Substitutions in an antibody Fv modelled against a DUF503 protein

The target was a DUF503 domain-containing protein from Dactylosporangium.

Target sequence: MYTGTAVFDLLLPDDSRSLKAKRSYVRPLIAYLRKFEVSVAEVGALDLTGRTEVGIAVVAAEAAHVREVLDTCERAVAGRPEFELLSVRRRLHGGDDE

Starting Fv: VH: QVQLQESGPGLVKPSETLSLTCTVSGGSGSISGYIWGWIRQPPGKGLEWIGSIMDLAGAKYNPSLKSRVTISVDTSKNQFSLKMNSMTAADTAVYYCARVGVGSVFGGVTPVPKYFEYWGQGTLVTVSS VL: QSALTQPPSVSGAPGQRVAISCTGSSANIGAGFPVHWYQQLPRTAPKLLIYGTSIRPSGVPDRFSGSQSGTSASLVITGLQPEDEADYFCQSFDRSLRAQVFGTGTKVTVL

Predicted complex (target, then binder):
């Protein structure tokens, strides 16, 4: 069993100047990512209006499947015009991590 | 291997609209689920990113061109297109379509690479009366 | 005015080492965004040479290497070959412009 995680560090549009405005950008992204059958949540930069971190997690029998799902999600995030994807943190667990 | 080919007119009159199409074929040549871009190169000069699109997610444009550029996708024909309004002599260039690559590795923090992994052969567009 | 500046030309004899700089700012390379490199042979489309600052795609010889430090990046060609004569462009993201930006280009001449 393999578990993969990714955290996407995102720059929001210039008009995201309140936490309410931020939610209007972030909520649709989270809903979209759920369609790839991943666990997804906002996991960082919660008090910043112009920035966010969105985390995902997936489990699969094979590491290659985990990579495929994470790649699909990363492309989906990178393709959204309202965000700039600044960095990604990926972890893979399973098969003794060694 | 994915192949890209630009098509459209080689000559456009000043003030008119350029319309180019990129046809995607070969390999895992599905247009859905990937990011596609347009880049141009004036003769003897450097490269300028015009914009990119992902089907169902929308398009992102170079802010210097945004007011006159539209990029769209036609999944039924496996094509994406560029329209650029109000053409001038300064818009004379070779226009390339490309697939945008992204990819991160496990371990540590990876600044996101957004690069152009496959390019079409380019099509020259001349703006002249 | 270009966000990424390269020397207009560099030259070397076959077998020598040449280096091409790509100078940016705190809005692009200095913000940690990776640098990609493209080779453009005469009358052809650009071809991806290096991505993610230092990663060679399959089929690119190991005599090409890339690095990044501070606000600048470098492409190094060791063991220069006649077929390396081409234009080379760097590329990165600029967060102030919110745009992908290309370097001014460098013509490599093999003597």
């Amino acid at each position: 069993m393999y578990t993969g995680t990714a955290v996407f560090d995102l720059l929001l549009p210039d008009d995201s100047r309140s936490l309410k405005a931020k939610r209007s950008y972030v909520r649709p992204l989270i809903a979209y990512l759920r369609k790839f059958e991943v666990s997804v949540a906002e996991v960082g930069a919660l008090d910043l209006t112009g920035r966010t971190e969105v985390g995902i997690a997936v489990v699969a029998a094979e590491a290659a499947h985990v990579r495929e799902v994470l790649d699909t999600c990363e492309r989906a995030v990178a393709g959204r015009p309202e965000f700039e994807l600044l960095s990604v943190r990926r972890r893979l667990h399973g098969g003794d991590d060694e | 291997q994915v192949q890209l080919q630009e098509s459209g007119p080689g000559l456009v009159k000043p003030s008119e609209t350029l319309s180019l199409t990129c046809t995607v074929s070969g390999g895992s040549g599905s247009i859905s689920g990937y990011i596609w871009g347009w880049i141009r190169q004036p003769p003897g000069k450097g490269l300028e990113w015009i914009g990119s699109i992902m089907d169902l997610a929308g398009a992102k444009y170079n802010p210097s061109l945004k007011s006159r550029v539209t990029i769209s996708v036609d999944t039924s024909k496996n094509q994406f297109s560029l329209k650029m309004n109000s053409m001038t002599a300064a818009d004379t260039a070779v226009y390339y379509c490309a697939r945008v690559g992204v990819g991160s590795v496990f371990g540590g923090v990876t600044p996101v690479p957004k690069y152009f992994e496959y390019w079409g052969q380019g099509t020259l567009v001349t703006v002249s009366s | 005015q270009s966000a990424l500046t390269q020397p207009p030309s560099v030259s070397g004899a076959p077998g020598q080492r040449v280096a091409i700089s790509c100078t940016g700012s705190s809005a692009n390379i200095g913000a940690g965004f990776p640098v990609h490199w493209y080779q453009q042979l005469p009358r052809t489309a650009p071809k991806l040479l290096i991505y993610g600052t230092s990663i060679r795609p399959s089929g690119v010889p190991d005599r090409f290497s890339g690095s990044q430090s501070g606000t600048s990046a470098s492409l190094v060609i060791t063991g220069l070959q006649p077929e390396d004569e081409a234009d080379y462009f760097c590329q990165s993201f600029d967060r102030s412009l919110r745009a992908q930006v290309f370097g001014t280009g460098t013509k490599v001449t093999v003597l």

All structures and binding outcomes reported here were predicted by computation, not measured.

Mutant 1. Isoleucine was placed at L:Arg95 in CDR-L3, where arginine lay near the like charge of target Arg51. (H: and L: mark the heavy and light chains, each numbered sequentially; target residues have no prefix.) The mutant was superior to the starting design by the score and became the incumbent. Isoleucine packed against Leu11 and Leu86, two strand residues, so it probably both relieved repulsion and covered a hydrophobic patch.

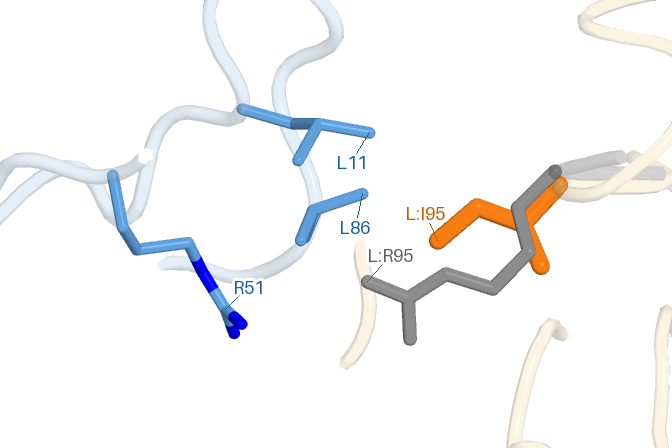
Isoleucine (orange) in place of L:Arg95 (gray), with target Leu11, Arg51 and Leu86 (blue). Throughout, dashed lines are the polar contacts of just the one model drawn; a bond that most other predictions lack is treated as absent in the text.

Mutant 2. Proline replaced H:Val109, a CDR-H3 residue that rested against Arg89 on a target strand. This proved superior by the score and was carried forward. Proline kept the Arg89 contact, while the backbones of H:Gly107 and H:Gly108 gained hydrogen bonds to Arg91. Its ring restricts backbone rotation and may have held the loop in a shape suited to the strand.

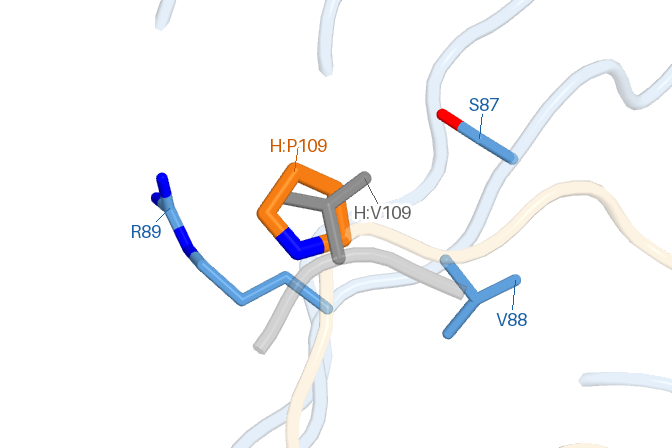
Proline in place of H:Val109, with Ser87, Val88 and Arg89.

Mutant 3. Serine was introduced at H:Gly33 in CDR-H1, whose backbone was hydrogen-bonded to Arg75 on a target helix. The score was essentially unchanged, and the incumbent stood. Serine made the same bond, which needs no side chain, and added no contact.

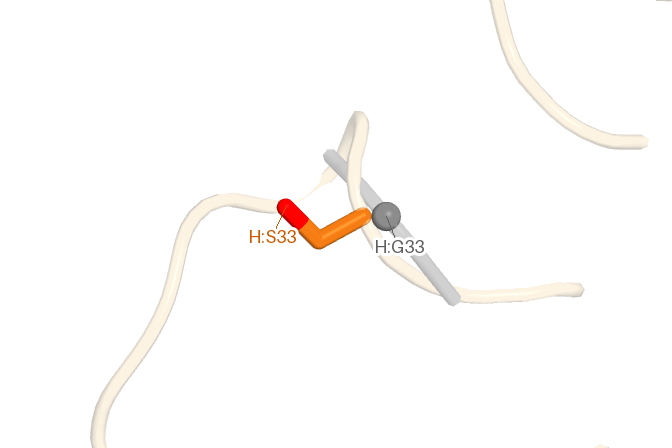
Serine in place of H:Gly33, with no target residue near enough to be drawn.

Mutant 4. CDR-H3 received tyrosine in place of H:Thr110 and arginine in place of H:Lys114. The threonine had paired backbone to backbone with Val88; in the incumbent's model, the lysine lay against Ala78 and hydrogen-bonded to its backbone. The mutant was level with the incumbent and was not kept. Tyrosine preserved the pairing, and arginine bonded to the Leu85 backbone instead, apparently an even exchange.

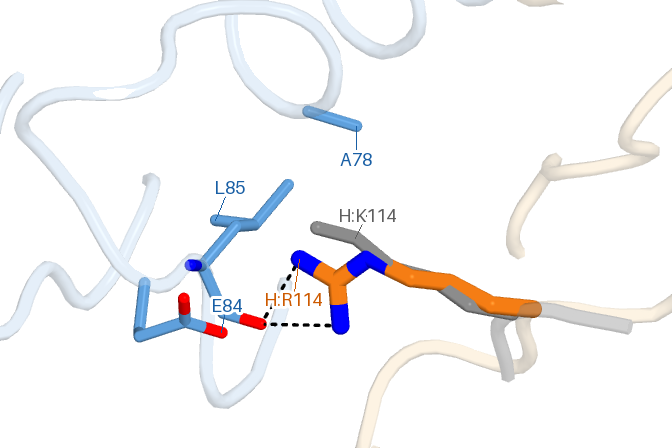
Arginine in place of H:Lys114, with Ala78, Glu84 and Leu85.

Mutant 5. Glutamate replaced H:Lys60 in CDR-H2. The lysine had packed against Pro81, hydrogen-bonded to the Phe83 backbone and formed a salt bridge with Glu84. By the score, the mutant was inferior. Glutamate still touched Pro81 but made neither polar interaction and set a negative charge beside Glu84, suggesting that this site favors a positively charged hydrogen-bond donor.

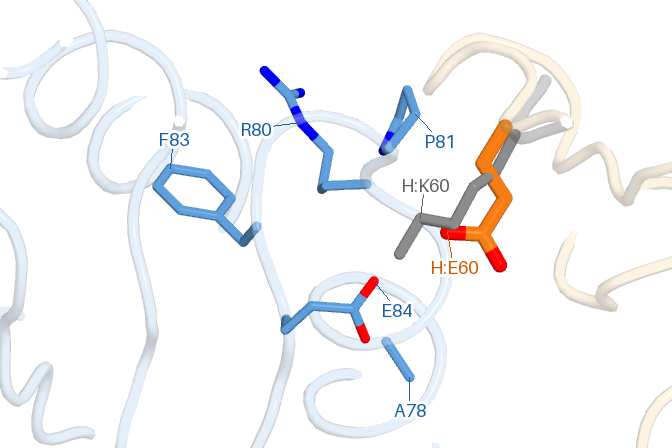
Glutamate in place of H:Lys60, with Pro81, Phe83 and Glu84 among the residues drawn.

Mutant 6. Valine took the place of H:Ala57, a CDR-H2 residue touching Arg80 in a target loop. The score barely moved, and alanine stayed. Valine reached Tyr32 and Gly79 as well as Arg80, and H:Lys60 gained a hydrogen bond to the Ala78 backbone, but H:Met54 lost contact with Gly79. The gains and the loss may have cancelled.

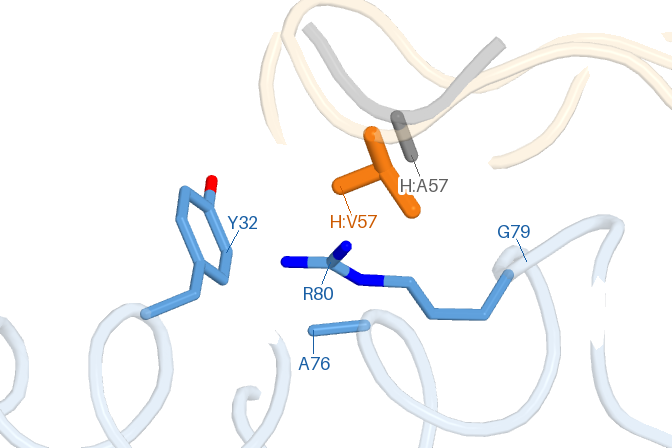
Valine in place of H:Ala57, with Tyr32, Ala76, Gly79 and Arg80.

Mutant 7. Two substitutions were made in CDR-L3: tyrosine for L:Phe93, which lay against Glu84, and asparagine for L:Ile95, which lay against Leu11. The pair was inferior by the score. Tyrosine kept its packing and added a hydrogen bond to Glu84, but asparagine found no stable contact, and L:Arg98 lost both its packing with Leu11 and its bond to the Leu12 backbone. Loss of hydrophobic contact was a plausible cause, although the substitutions were not separated.

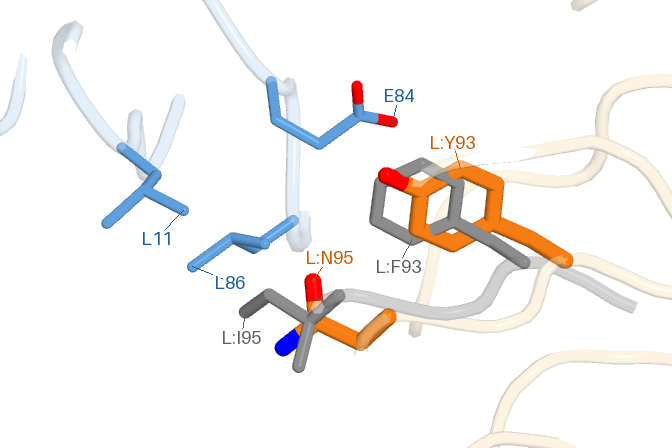
Tyrosine in place of L:Phe93 and asparagine in place of L:Ile95, with Leu11, Glu84 and Leu86.

Mutant 8. Aspartate replaced H:Val105 and tryptophan replaced H:Phe106 in CDR-H3. The valine had only grazed Arg90, whereas the phenylalanine sat between helix residues Arg67 and Leu70 and strand residues Arg90, Arg91 and Leu92. Superior by the score, this mutant became the incumbent. Aspartate formed a salt bridge with Arg67, and tryptophan met the same partners with a larger ring. Charge pairing, fuller packing or both could have accounted for the gain.

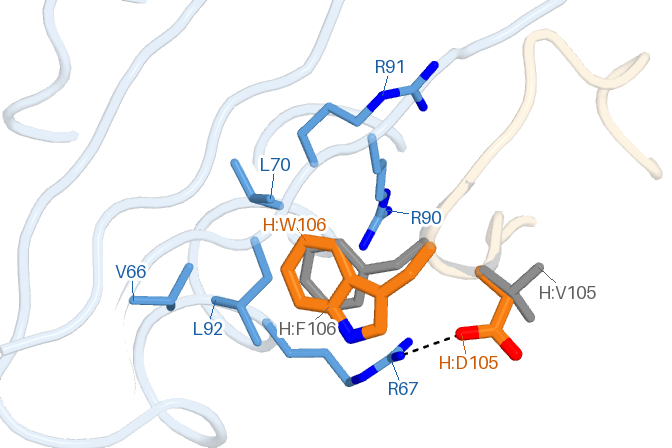
Aspartate in place of H:Val105 and tryptophan in place of H:Phe106, with Arg67, Leu70, Arg90, Arg91 and Leu92 among the residues drawn.

Mutant 9. Arginine was placed at H:Gly108, whose backbone bonded to Arg91 from CDR-H3. The result was inferior to the incumbent. That bond disappeared, and arginine only brushed Val88 and Arg89. The loop may have needed glycine's conformational freedom, and another positive charge was probably ill suited to an arginine-rich strand.

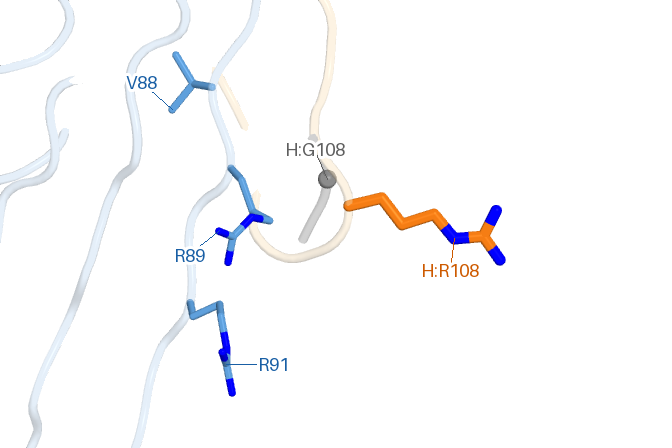
Arginine in place of H:Gly108, with Val88, Arg89 and Arg91.

Mutant 10. Tryptophan replaced H:Ile35 in CDR-H1, which packed against Ala78 and Gly79 at the end of a target helix. The mutant was far inferior by the score. Tryptophan made only marginal contact with Ala78, while H:Met54 lost Ala76 and Gly79, and H:Ala57 lost Arg80. These small helix residues allow a close approach, and the bulky ring probably pushed the surfaces apart.

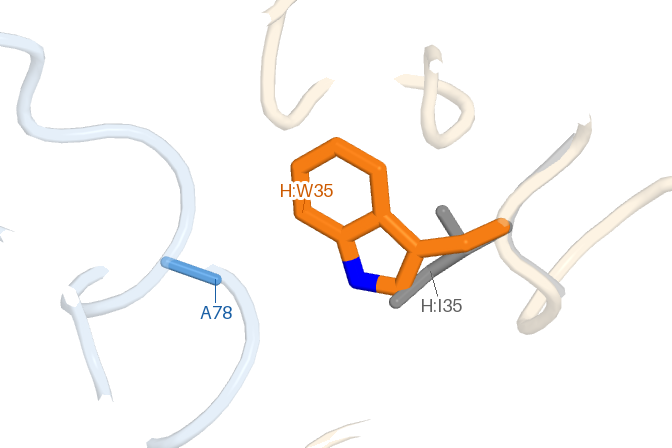
Tryptophan in place of H:Ile35, with Ala78, the old binder being superimposed on the new pose.

Mutant 11. Serine at H:Gly33, the backbone partner of Arg75, was combined with proline in place of H:Leu56, a CDR-H2 residue without a consistent target contact. The score did not distinguish this mutant from the incumbent, which remained. The Arg75 bond persisted and proline scarcely reached Tyr32, so the interface seemed little altered.

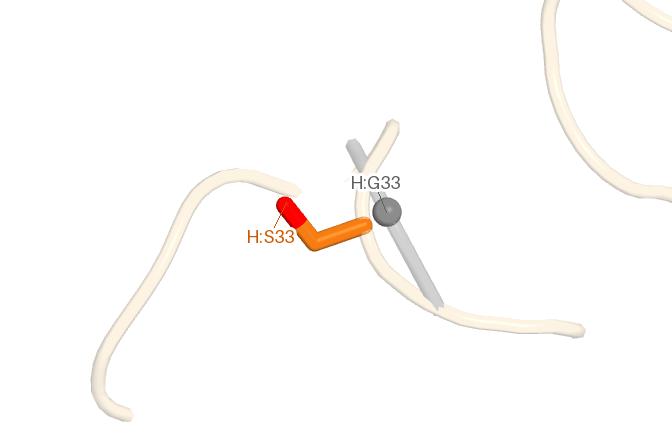
Serine in place of H:Gly33, with no target residue within drawing range.

Mutant 12. Aspartate was substituted for L:Ile95, which covered Leu11 and Leu86 from CDR-L3. The score placed it as inferior. Aspartate retained only a glancing contact with Leu11, and L:Arg98 again lost its bond to the Leu12 backbone. Together with the arginine and asparagine variants, this suggested that the position needed hydrophobic packing more than either charge.

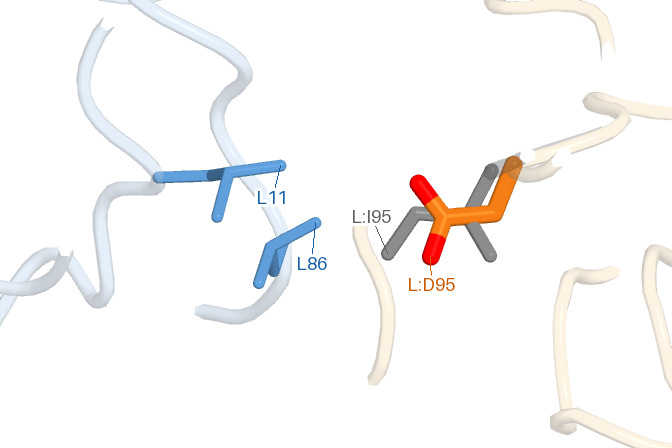
Aspartate in place of L:Ile95, with Leu11 and Leu86.

Mutant 13. Serine at H:Gly33, bonded through its backbone to Arg75, was paired with leucine in place of L:Phe93, which rested on Glu84. The outcome was comparable to the incumbent, and neither was adopted. Both contacts survived, while L:Ile95 gained Glu84 and lost Leu86. An aromatic ring therefore appeared dispensable at L:93.

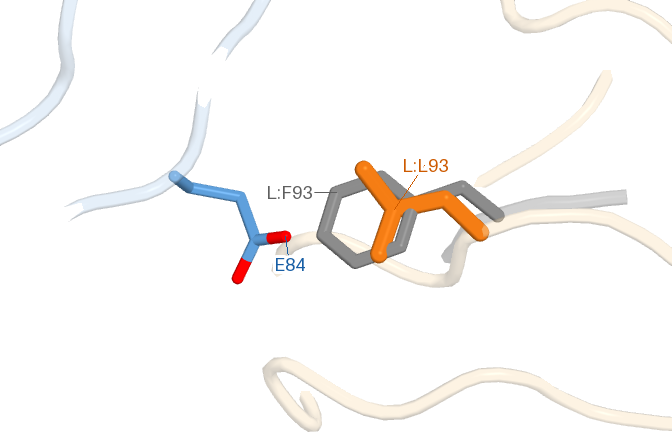
Leucine in place of L:Phe93, with Glu84.

Mutant 14. Tyrosine replaced H:Gly107 and isoleucine replaced H:Pro111 in CDR-H3. The glycine backbone had bonded to Arg90 and Arg91, and the proline had lightly touched Leu86 and Ser87. No clear difference emerged in the score, so the incumbent was retained. Tyrosine traded the backbone bonds for a hydrogen bond to Arg67, and isoleucine remained peripheral. H:Asp105 lost its salt bridge, and H:Ser104 lost its backbone bond to Glu74 and its Val88 contact. Meanwhile H:Ile35 reached Arg75 and H:Lys114 bonded to the Leu85 backbone. The contacts did not readily explain why so many losses cost so little.

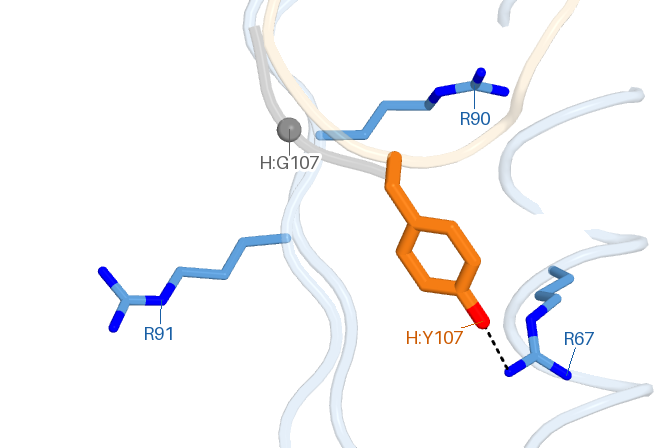
Tyrosine in place of H:Gly107, with Arg67, Arg90 and Arg91.

Mutant 15. Tyrosine was put in place of H:Lys60, the CDR-H2 partner of Pro81, the Phe83 backbone and Glu84. This mutant was inferior by the score. Only the Pro81 packing remained, and L:Ile95 lost contact with Leu86. Since a neutral residue also fell short, the result with glutamate probably reflected the loss of lysine's polar interactions and not repulsion alone.

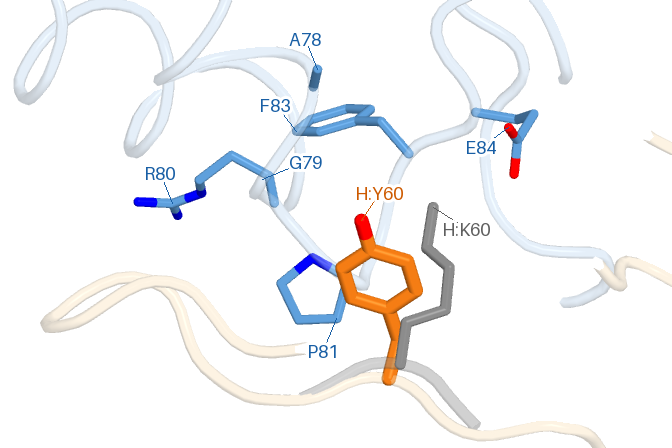
Tyrosine in place of H:Lys60, with Pro81, Phe83 and Glu84 among the residues drawn.

Mutant 8 was the best design overall, carrying L:Ile95, H:Asp105, H:Trp106 and H:Pro109. It was far superior to the starting design by the score, and its interface was predicted with confidence.

Final Fv: VH: QVQLQESGPGLVKPSETLSLTCTVSGGSGSISGYIWGWIRQPPGKGLEWIGSIMDLAGAKYNPSLKSRVTISVDTSKNQFSLKMNSMTAADTAVYYCARVGVGSDWGGPTPVPKYFEYWGQGTLVTVSS VL: QSALTQPPSVSGAPGQRVAISCTGSSANIGAGFPVHWYQQLPRTAPKLLIYGTSIRPSGVPDRFSGSQSGTSASLVITGLQPEDEADYFCQSFDISLRAQVFGTGTKVTVL

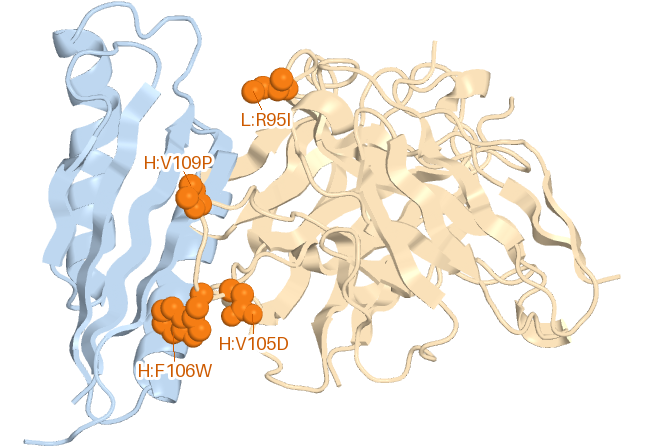
The final complex, with the target in pale blue, the binder in pale orange and side chains that differ from the start as orange spheres.

The predictions favored a CDR-H3 that ran along the target strand, with H:Gly107, H:Thr110 and H:Val112 pairing through their backbones with Arg90, Val88 and Leu86. Proline at H:109 and glycine at H:108 suited this arrangement. A large aromatic at H:106, against Leu70, Leu92 and the nearby arginines, was favored in combination with an acid at H:105 facing Arg67. Elsewhere, the models preferred a hydrophobic side chain at L:95 over Leu11 and Leu86, lysine at H:60 for Glu84 and the Phe83 backbone, and a moderately sized aliphatic residue at H:35 against Ala78 and Gly79. L:Arg98 supplied a further salt bridge to Asp14, though it was never varied.

The changes tried at H:33, H:56, H:57 and H:110 were tolerated without predicted benefit, as was leucine at L:93. The predictions argued against bulk at H:35, arginine at H:108, polar or charged residues at L:95, and giving up the positive charge at H:60.